The target is an anti-sigma factor antagonist from Streptomyces.

Target sequence: MTEETSWLGGTAPDWPGGRAQNCVRVSECAEPGAWVVKVEGALDMDSMDPFAQALMAAAHRMPRVVVDASGVIFADSMFLNLLLRVRPETHVVVAAPRPNLRRLLELTGVDRVLDVCETVSDALS

Starting nanobody sequence: QVQLVESGGGLVQPGGSLRLSCAASGFTLSGAIQSWVRQAPGEGFEWVSSIFVDGIIFDGDSAKGRFTTSRDDAKNTLYLQMSNLQPEDTGVYYCATISGYRRRHLEDSWGQGTQVTVSS

In silico complex, binder last:
């Protein structure tokens, strides 16, 4: 708490990769009755597209989409809006959010309008 | 200097209405998410509603059908219109703004709260 800094800087987090900041990695895995979309990195307006495309495609095809958030180091309101946008189309479950993302989900109420699990395994059962 | 100031609380009878305001200074509300959160006497915090940057609103179970959240960007003010208030709605109502952050820490700012008392 005492190490909090300016909230509205708008810059990418400390992410390796030289001048190509905002390295976001998306990987996908099929499971029985579900599609797992893992996303890693800092998610904002500039880096959201690969995740958004994977999520929306999965939502059209699968009755359950598990977002493995274990690698999400930062997310803003655009990430939350995207989850809520696909919520009517599929059963969206957010799995393994790190503490700062979990706090964001709690303070915004998103954890009350979609399912949040501690592990991907829980989200699949 | 980020500051949120709630106002509009008071004492009302069951079935009554109140309009809470949350005026922001030192930053612009439209660039962040805002939430209304309440705390009843002797209890923890309860999420009431949120308004997102794009204006989409999500309501908690206690708010559905009775409370309306809005944001006036020109006045930089968040509102909670409360109707059909019941004794269970008694508590301190806070507004909070939640924004992006540096160094991977969530940043939130809270007002001091405004008391709503429903009794009689």
């Amino acid at each position: 708490m005492t190490e909090e800094t300016s909230w509205l800087g708008g810059t990418a987090p400390d992410w390796p990769g030289g001048r190509a900041q905002n390295c976001v990695r998306v990987s996908e895995c099929a499971e029985p009755g579900a599609w797992v979309v893992k996303v890693e990195g800092a998610l904002d307006m500039d880096s959201m597209d690969p995740f958004a495309q994977a999520l929306m495609a999965a939502a059209h095809r699968m009755p359950r989409v598990v977002v493995d958030a274990s690698g999400v180091i930062f997310a803003d309101s655009m990430f939350l809006n995207l989850l809520l946008r696909v919520r009517p189309e599929t059963h969206v479950v957010v799995a393994a959010p790190r503490p700062n993302l979990r706090r964001l989900l709690e303070l915004t109420g998103v954890d009350r309008v979609l399912d949040v699990c501690e592990t991907v395994s829980d989200a699949l059962s | 200097q980020v500051q949120l100031v709630e106002s509009g609380g008071g004492l009302v009878q069951p079935g009554g209405s109140l309009r809470l305001s949350c005026a922001a200074s030192g930053f612009t509300l439209s660039g962040a998410i805002q939430s209304w959160v309440r705390q009843a006497p002797g209890e923890g915090f309860e999420w009431v509603s949120s308004i997102f940057v794009d204006g989409i609103i999500f309501d908690g179970d206690s708010a559905k059908g009775r409370f309306t959240t809005s944001r006036d960007d020109a006045k930089n003010t968040l509102y909670l219109q409360m109707s059909n208030l019941q004794p269970e709605d008694t508590g301190v109502y806070y507004c909070a703004t939640i924004s992006g952050y540096r160094r991977r820490h969530l940043e939130d700012s809270w007002g001091q709260g405004t008391q709503v008392t429903v009794s009689s």

Every structure and binding outcome here is a prediction from a modelled interface, not a measurement.

## F52M, V53Y, R102H and L106I

Binder F52 rests against target L80, L84 and V110, and binder L106 against target R103 and L104. V53 grazes target S77, while binder R102 has no steady partner. Is this mutant predicted to outperform the starting design, our incumbent?

No, it underperforms. It yields no reliable pose, so we cannot say which mutation is responsible.

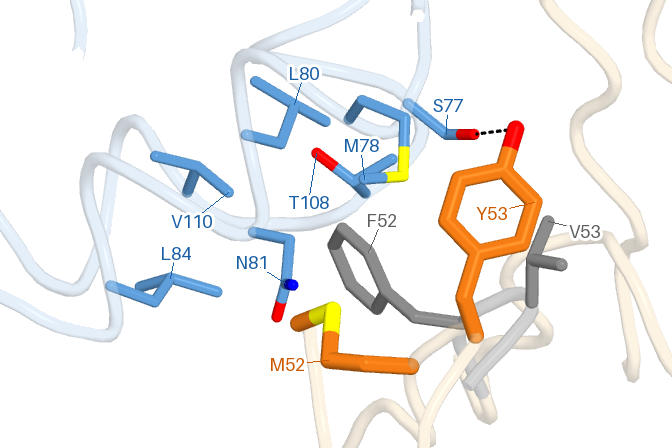
F52M and V53Y, old side chains gray and new ones orange, with target S77, L80, L84 and V110 in blue. Throughout, dashed lines are the polar contacts of just the one model drawn; the text goes by what most predictions agree on, which may be fewer bonds.

## S99T and R104K

In CDR3, S99 has no steady contact, while R104 leans on target I73 and hydrogen-bonds through its backbone to target N100. Do these conservative mutations tighten or loosen the modelled complex?

Neither; it is about as tight. K104 keeps the backbone bond but leaves I73. The pose shifts, and T99 pairs backbones with target S77, perhaps offsetting that loss.

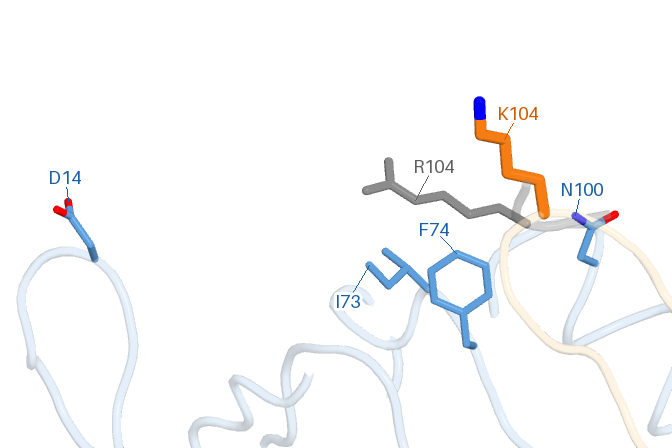
R104K with target I73, F74 and N100.

## I33F and E107Y

I33, in CDR1, sits against target S77 and T108; binder E107 touches nothing consistently. Would ordering this mutant give us a better binder?

No, a worse one is predicted. Phenylalanine may crowd the site, but without a dependable pose that is conjecture.

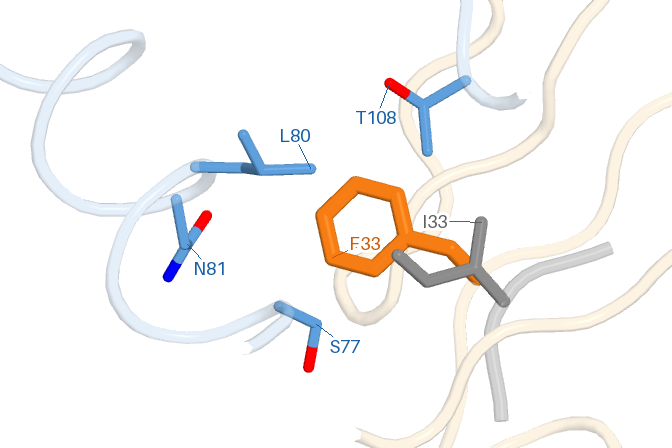
I33F with target S77, L80 and T108.

## D54N and R104S

D54, in CDR2, hydrogen-bonds to target N81, and binder R104 contacts target I73 and N100. Does removing both charges improve recognition?

No; predicted recognition is essentially unaffected. N54 only brushes N81, while S104 retains the bond to N100, which uses the backbone and so apparently needs no arginine.

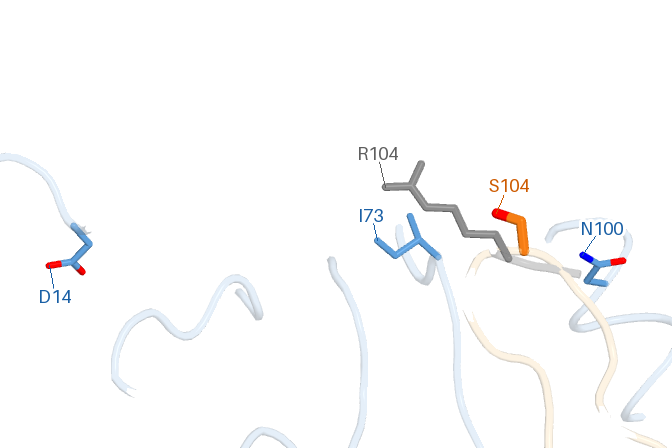
R104S with target I73 and N100.

## G100I, R104F, L106E and E107V

Along CDR3, G100 skims target F74, R104 meets target I73 and N100, L106 lies against target R103 and L104, and E107 lacks a steady partner. Are these mutations harmful or helpful?

Harmful, the model says, and no trustworthy pose emerges. A charge beside target L104 could be costly, but four simultaneous mutations leave the cause open.

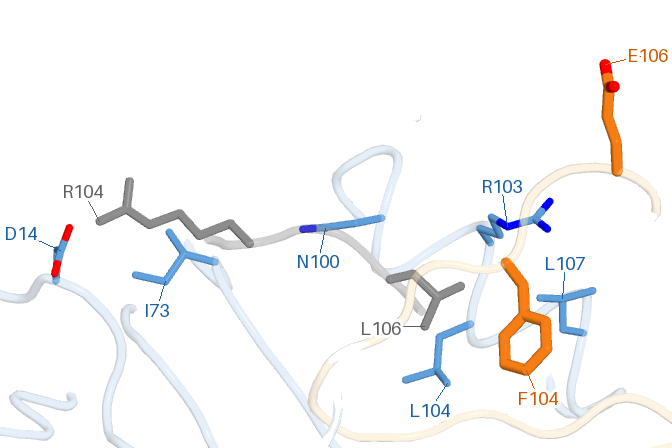
R104F and L106E, laid onto the earlier pose, with target I73, R103 and L104.

## D54M and Y101A

Binder D54 bonds to target N81, and Y101, in CDR3, rests on target F74. What happens to binding if we replace both?

Predicted binding stays put. The pose shifts and neither new residue holds a contact, suggesting that the original pair contributes little.

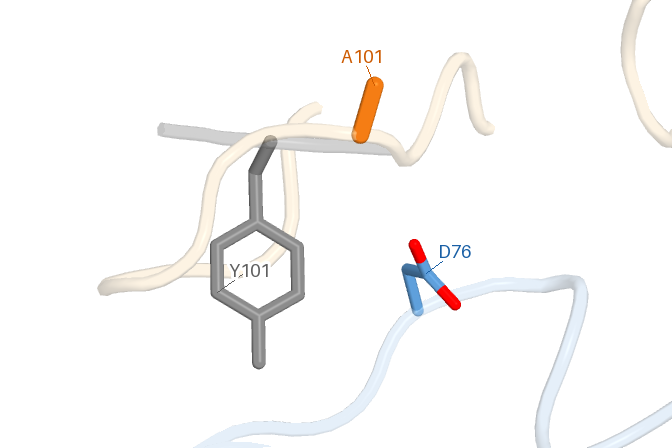
Y101A with target D76, the old binder laid onto the new pose.

## V53I

V53, in CDR2, scarcely reaches target S77. Does one extra carbon let this mutant outperform the incumbent?

No, predicted performance is on par. In a shifted pose, I53 grazes target M78 and N81, and target L80 trades binder F52 for I33, apparently an even exchange.

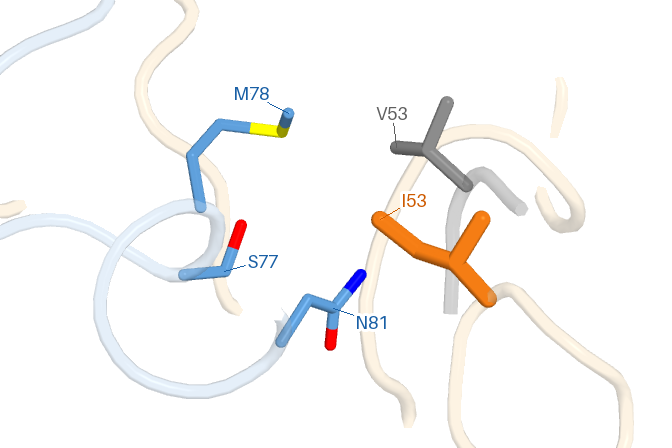
V53I with target S77, M78 and N81.

## S50N and R104P

S50, in CDR2, nestles against target T108 and hydrogen-bonds to its backbone; binder R104 contacts target I73 and N100. Does this pair tighten or loosen the complex?

It loosens the modelled complex, leaving the pose uncertain. Asparagine may be too large, or proline may constrain the loop; neither is tested alone.

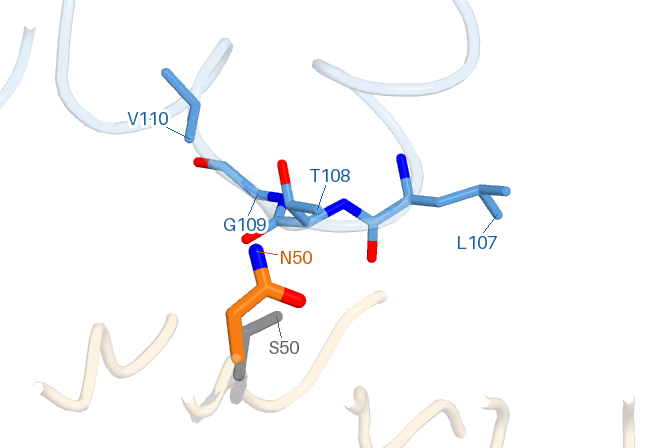
S50N, laid onto the earlier pose, with target L107, T108 and G109.

## Y101M

Binder Y101 has just one packing partner, target F74. Would ordering methionine here buy us a better binder?

Yes, a far better one by prediction, and it becomes the incumbent. The pose shifts, and M101 settles among target V72, I73, F74, A75, N100, L101 and L104, pairing backbones with A75. Binder S99 likewise pairs with target S77, although binder D108 loses its salt bridge to target R103. This largely hydrophobic pocket probably accepts methionine more readily than a tyrosine with its polar hydroxyl.

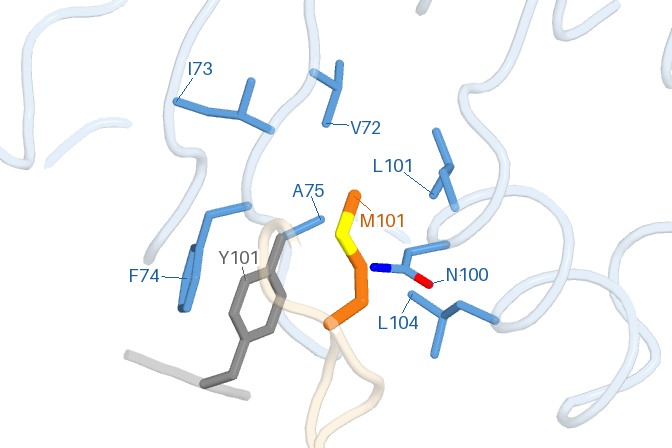
Y101M with target V72, F74, A75 and L104, the old binder laid onto the new pose.

## F52Y and G100E

Binder F52 now lies on target L84 and V110, while G100 lightly touches target A75, D76, S77 and L104. Do these more polar residues improve recognition?

No, predicted recognition worsens sharply, with no reliable pose. A hydroxyl on the hydrophobic patch could be responsible, as could a glutamate squeezed beside target D76.

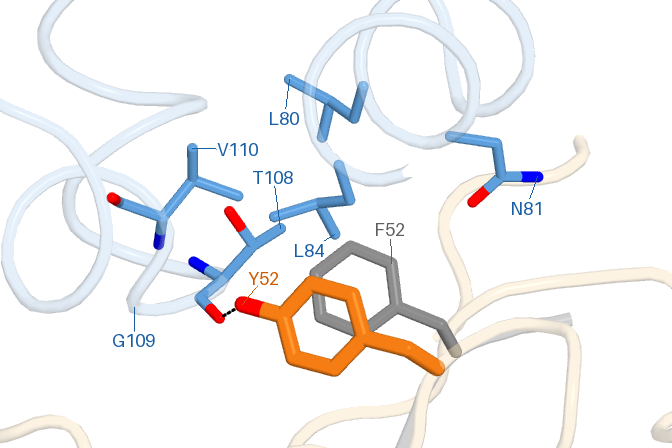
F52Y with target L80, L84 and V110.

## I33F

Binder I33 now contacts target S77, L80 and T108. Is phenylalanine, on its own this time, harmful or helpful?

Very harmful in the model. F33 keeps the same partners, while binder I98 loses target T108. That small change hardly explains the drop, though the ring may be too bulky for the space.

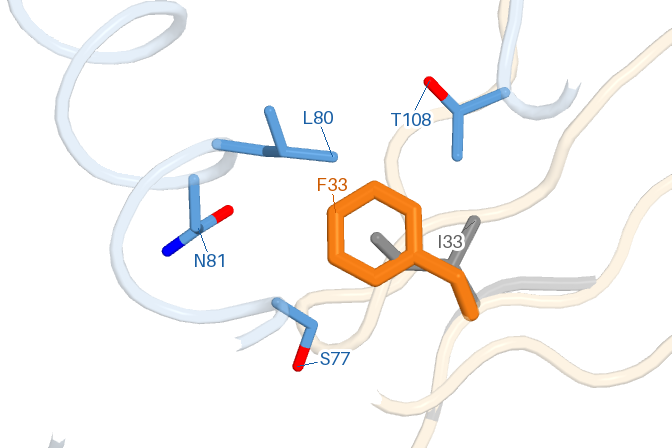
I33F with target S77, L80, N81 and T108.

## I98W

I98, in CDR3, presses against target L107 and T108. What happens to binding if we introduce tryptophan?

Predicted binding falls steeply. W98 keeps only L107 and the pose shifts. Binder S99 and M101 lose their backbone bonds to the target, and M101 also leaves target V72. The large ring probably levers the loop out of place.

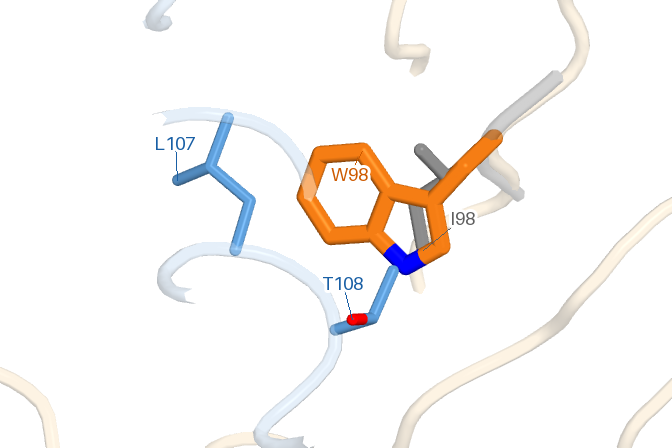
I98W with target L107 and T108, the old binder laid onto the new pose.

## V53I and F58L

In CDR2, V53 grazes target S77, and F58 covers target L84 and V113. Is it fair to say this mutant beats the incumbent?

Yes, it is predicted to, and both mutations carry forward. L58 adds target V110, binder I56 gains target L84, and I53 makes only glancing contacts. Since V53I alone is neutral in the starting design, leucine's fit against the hydrophobic helix faces is the likelier cause, though the background differs.

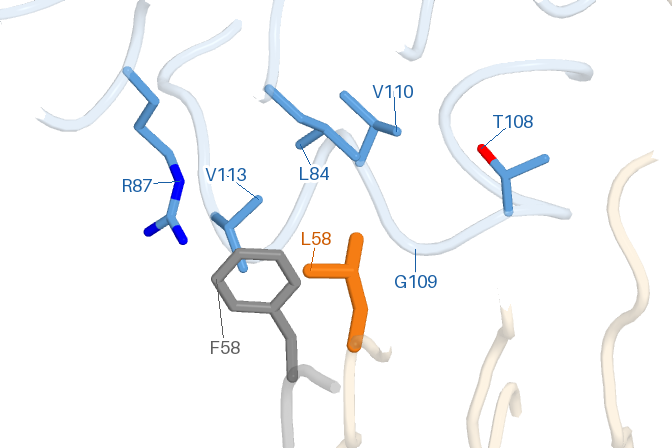
F58L with target L84, V110 and V113.

## I56L, L58K, I98W and S99N

Binder I56 and L58 share target L84, with L58 also reaching target V110 and V113. I98 meets target L107, and S99 pairs backbones with target S77. Does the modelled complex tighten or loosen?

It loosens greatly. In a shifted pose, L56 and K58 hold only V113, N99 loses the backbone bond, and binder S35 loses its bond to target L107. W98 touches target L107 and T108, but is damaging alone; lysine's charge on a hydrophobic patch may add to the cost.

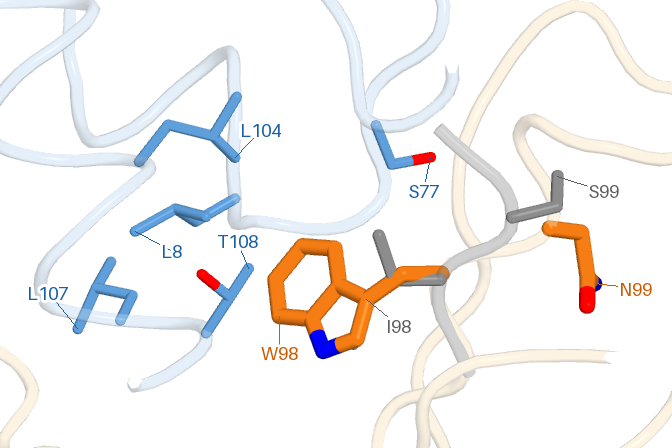
I98W and S99N with target S77, L107 and T108, the old binder laid onto the new pose.

## I33V, R103P, R104D and H105G

Binder I33 touches target S77, L80 and T108. Binder R103 bonds through its backbone to target I73 and N100, but sits near the like-charged target R98. Binder R104 and H105 merely skim N100. Would this mutant be a better binder to order?

Yes, the prediction is better, making it the incumbent. V33 keeps only T108, P103 rests on I73 and retains the N100 bond, and D104 and G105 remain peripheral. Relief of charge repulsion is plausible, but no mutation is isolated.

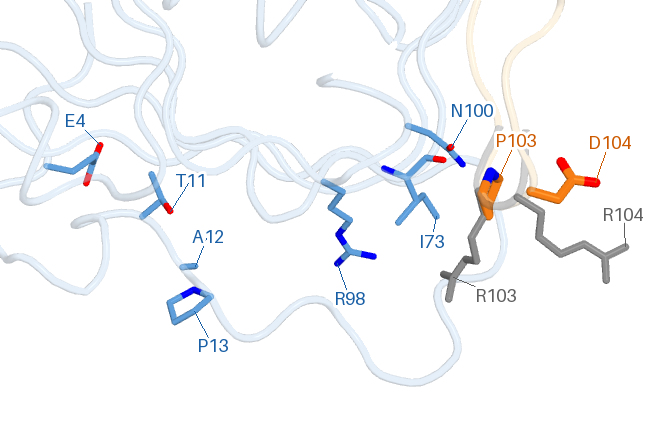
R103P and R104D with target I73, R98 and N100.

## P103D and D104T

Binder P103 contacts target I73 and N100, and D104 just reaches the latter. Does moving the negative charge one position improve recognition?

No; computed recognition is about the same. D103 gains a salt bridge to target R98 and a backbone bond to I73, while binder M101 loses target V72. An exposed salt bridge may barely repay the cost of shedding water.

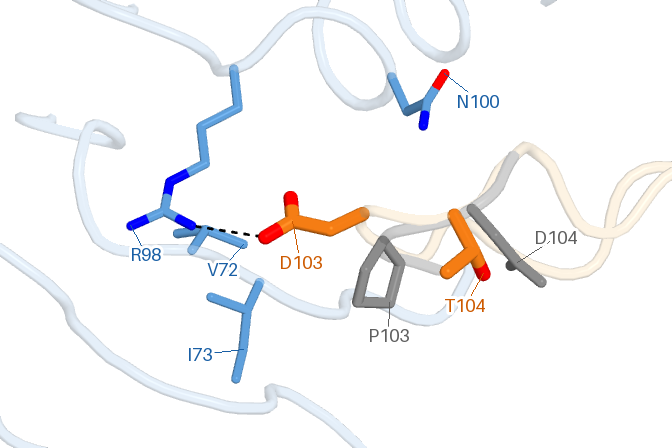
P103D and D104T with target I73, R98 and N100.

## F52H, S99N, M101F and P103I

Binder F52 touches target L80, L84, T108 and V110. In CDR3, S99 bonds to target S77, M101 fills its pocket, and P103 meets target I73 and N100. Is changing all four harmful or helpful?

Roughly neutral in the model. F101 occupies the same pocket, suggesting a nonpolar ring also fits. H52 leaves V110 but hydrogen-bonds to the backbone of T108. N99 and I103 keep their backbone bonds, though I103 leaves I73.

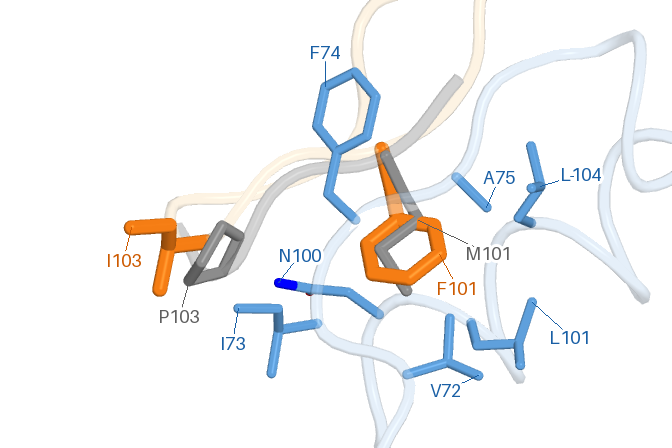
M101F and P103I with target V72, I73, F74 and L104.

## A32G and R102S

Binder A32 brushes target S77, while R102 leans on target F74 and bonds through its backbone to target N100. What happens if we shorten both?

Expected binding holds steady, and the incumbent stays. Both replacements keep those contacts, so the longer side chains seem dispensable.

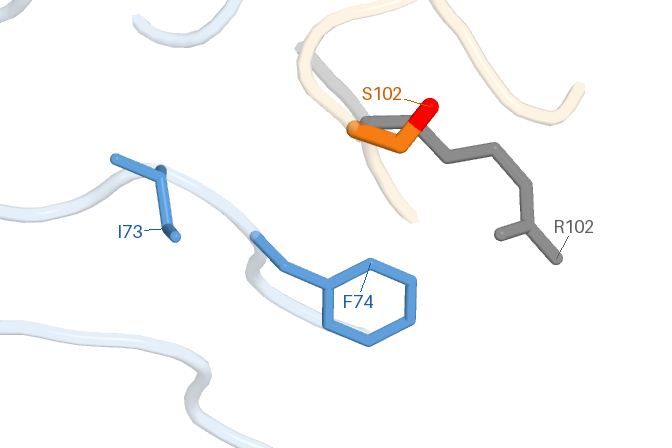
R102S with target I73 and F74.

## What the predictions favor

The best design carries I33V, V53I, F58L, Y101M, R103P, R104D and H105G, and is predicted to bind far better than the start.

Final sequence: QVQLVESGGGLVQPGGSLRLSCAASGFTLSGAVQSWVRQAPGEGFEWVSSIFIDGIILDGDSAKGRFTTSRDDAKNTLYLQMSNLQPEDTGVYYCATISGMRPDGLEDSWGQGTQVTVSS

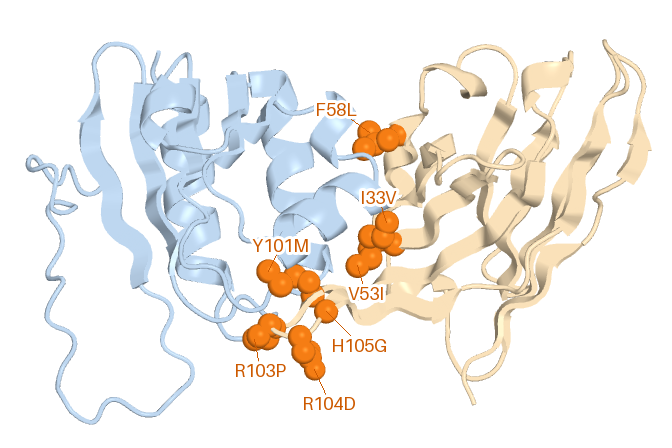
The final complex, target pale blue and binder pale orange, with mutated side chains as orange spheres.

So what does this target want? Above all, the predictions favor a sizeable nonpolar side chain at binder position 101, methionine or possibly phenylalanine, in the pocket around target V72, F74 and L104. Binder F52, I56 and L58 cover the hydrophobic patch around target L84 and V110. Binder W47, I98, L106 and W110 supply nonpolar packing around target L107 and T108, whose backbones bond to the binder's small S35 and S50.

Binder positions 99, 102 and 103 hydrogen-bond through their backbones and tolerate varied side chains, though positive charge near target R98 seems best avoided. The predictions clearly disfavor bulky aromatics at binder positions 33 and 98. Less certainly, since those mutations come in groups, they disfavor charges at 58, 100 and 106.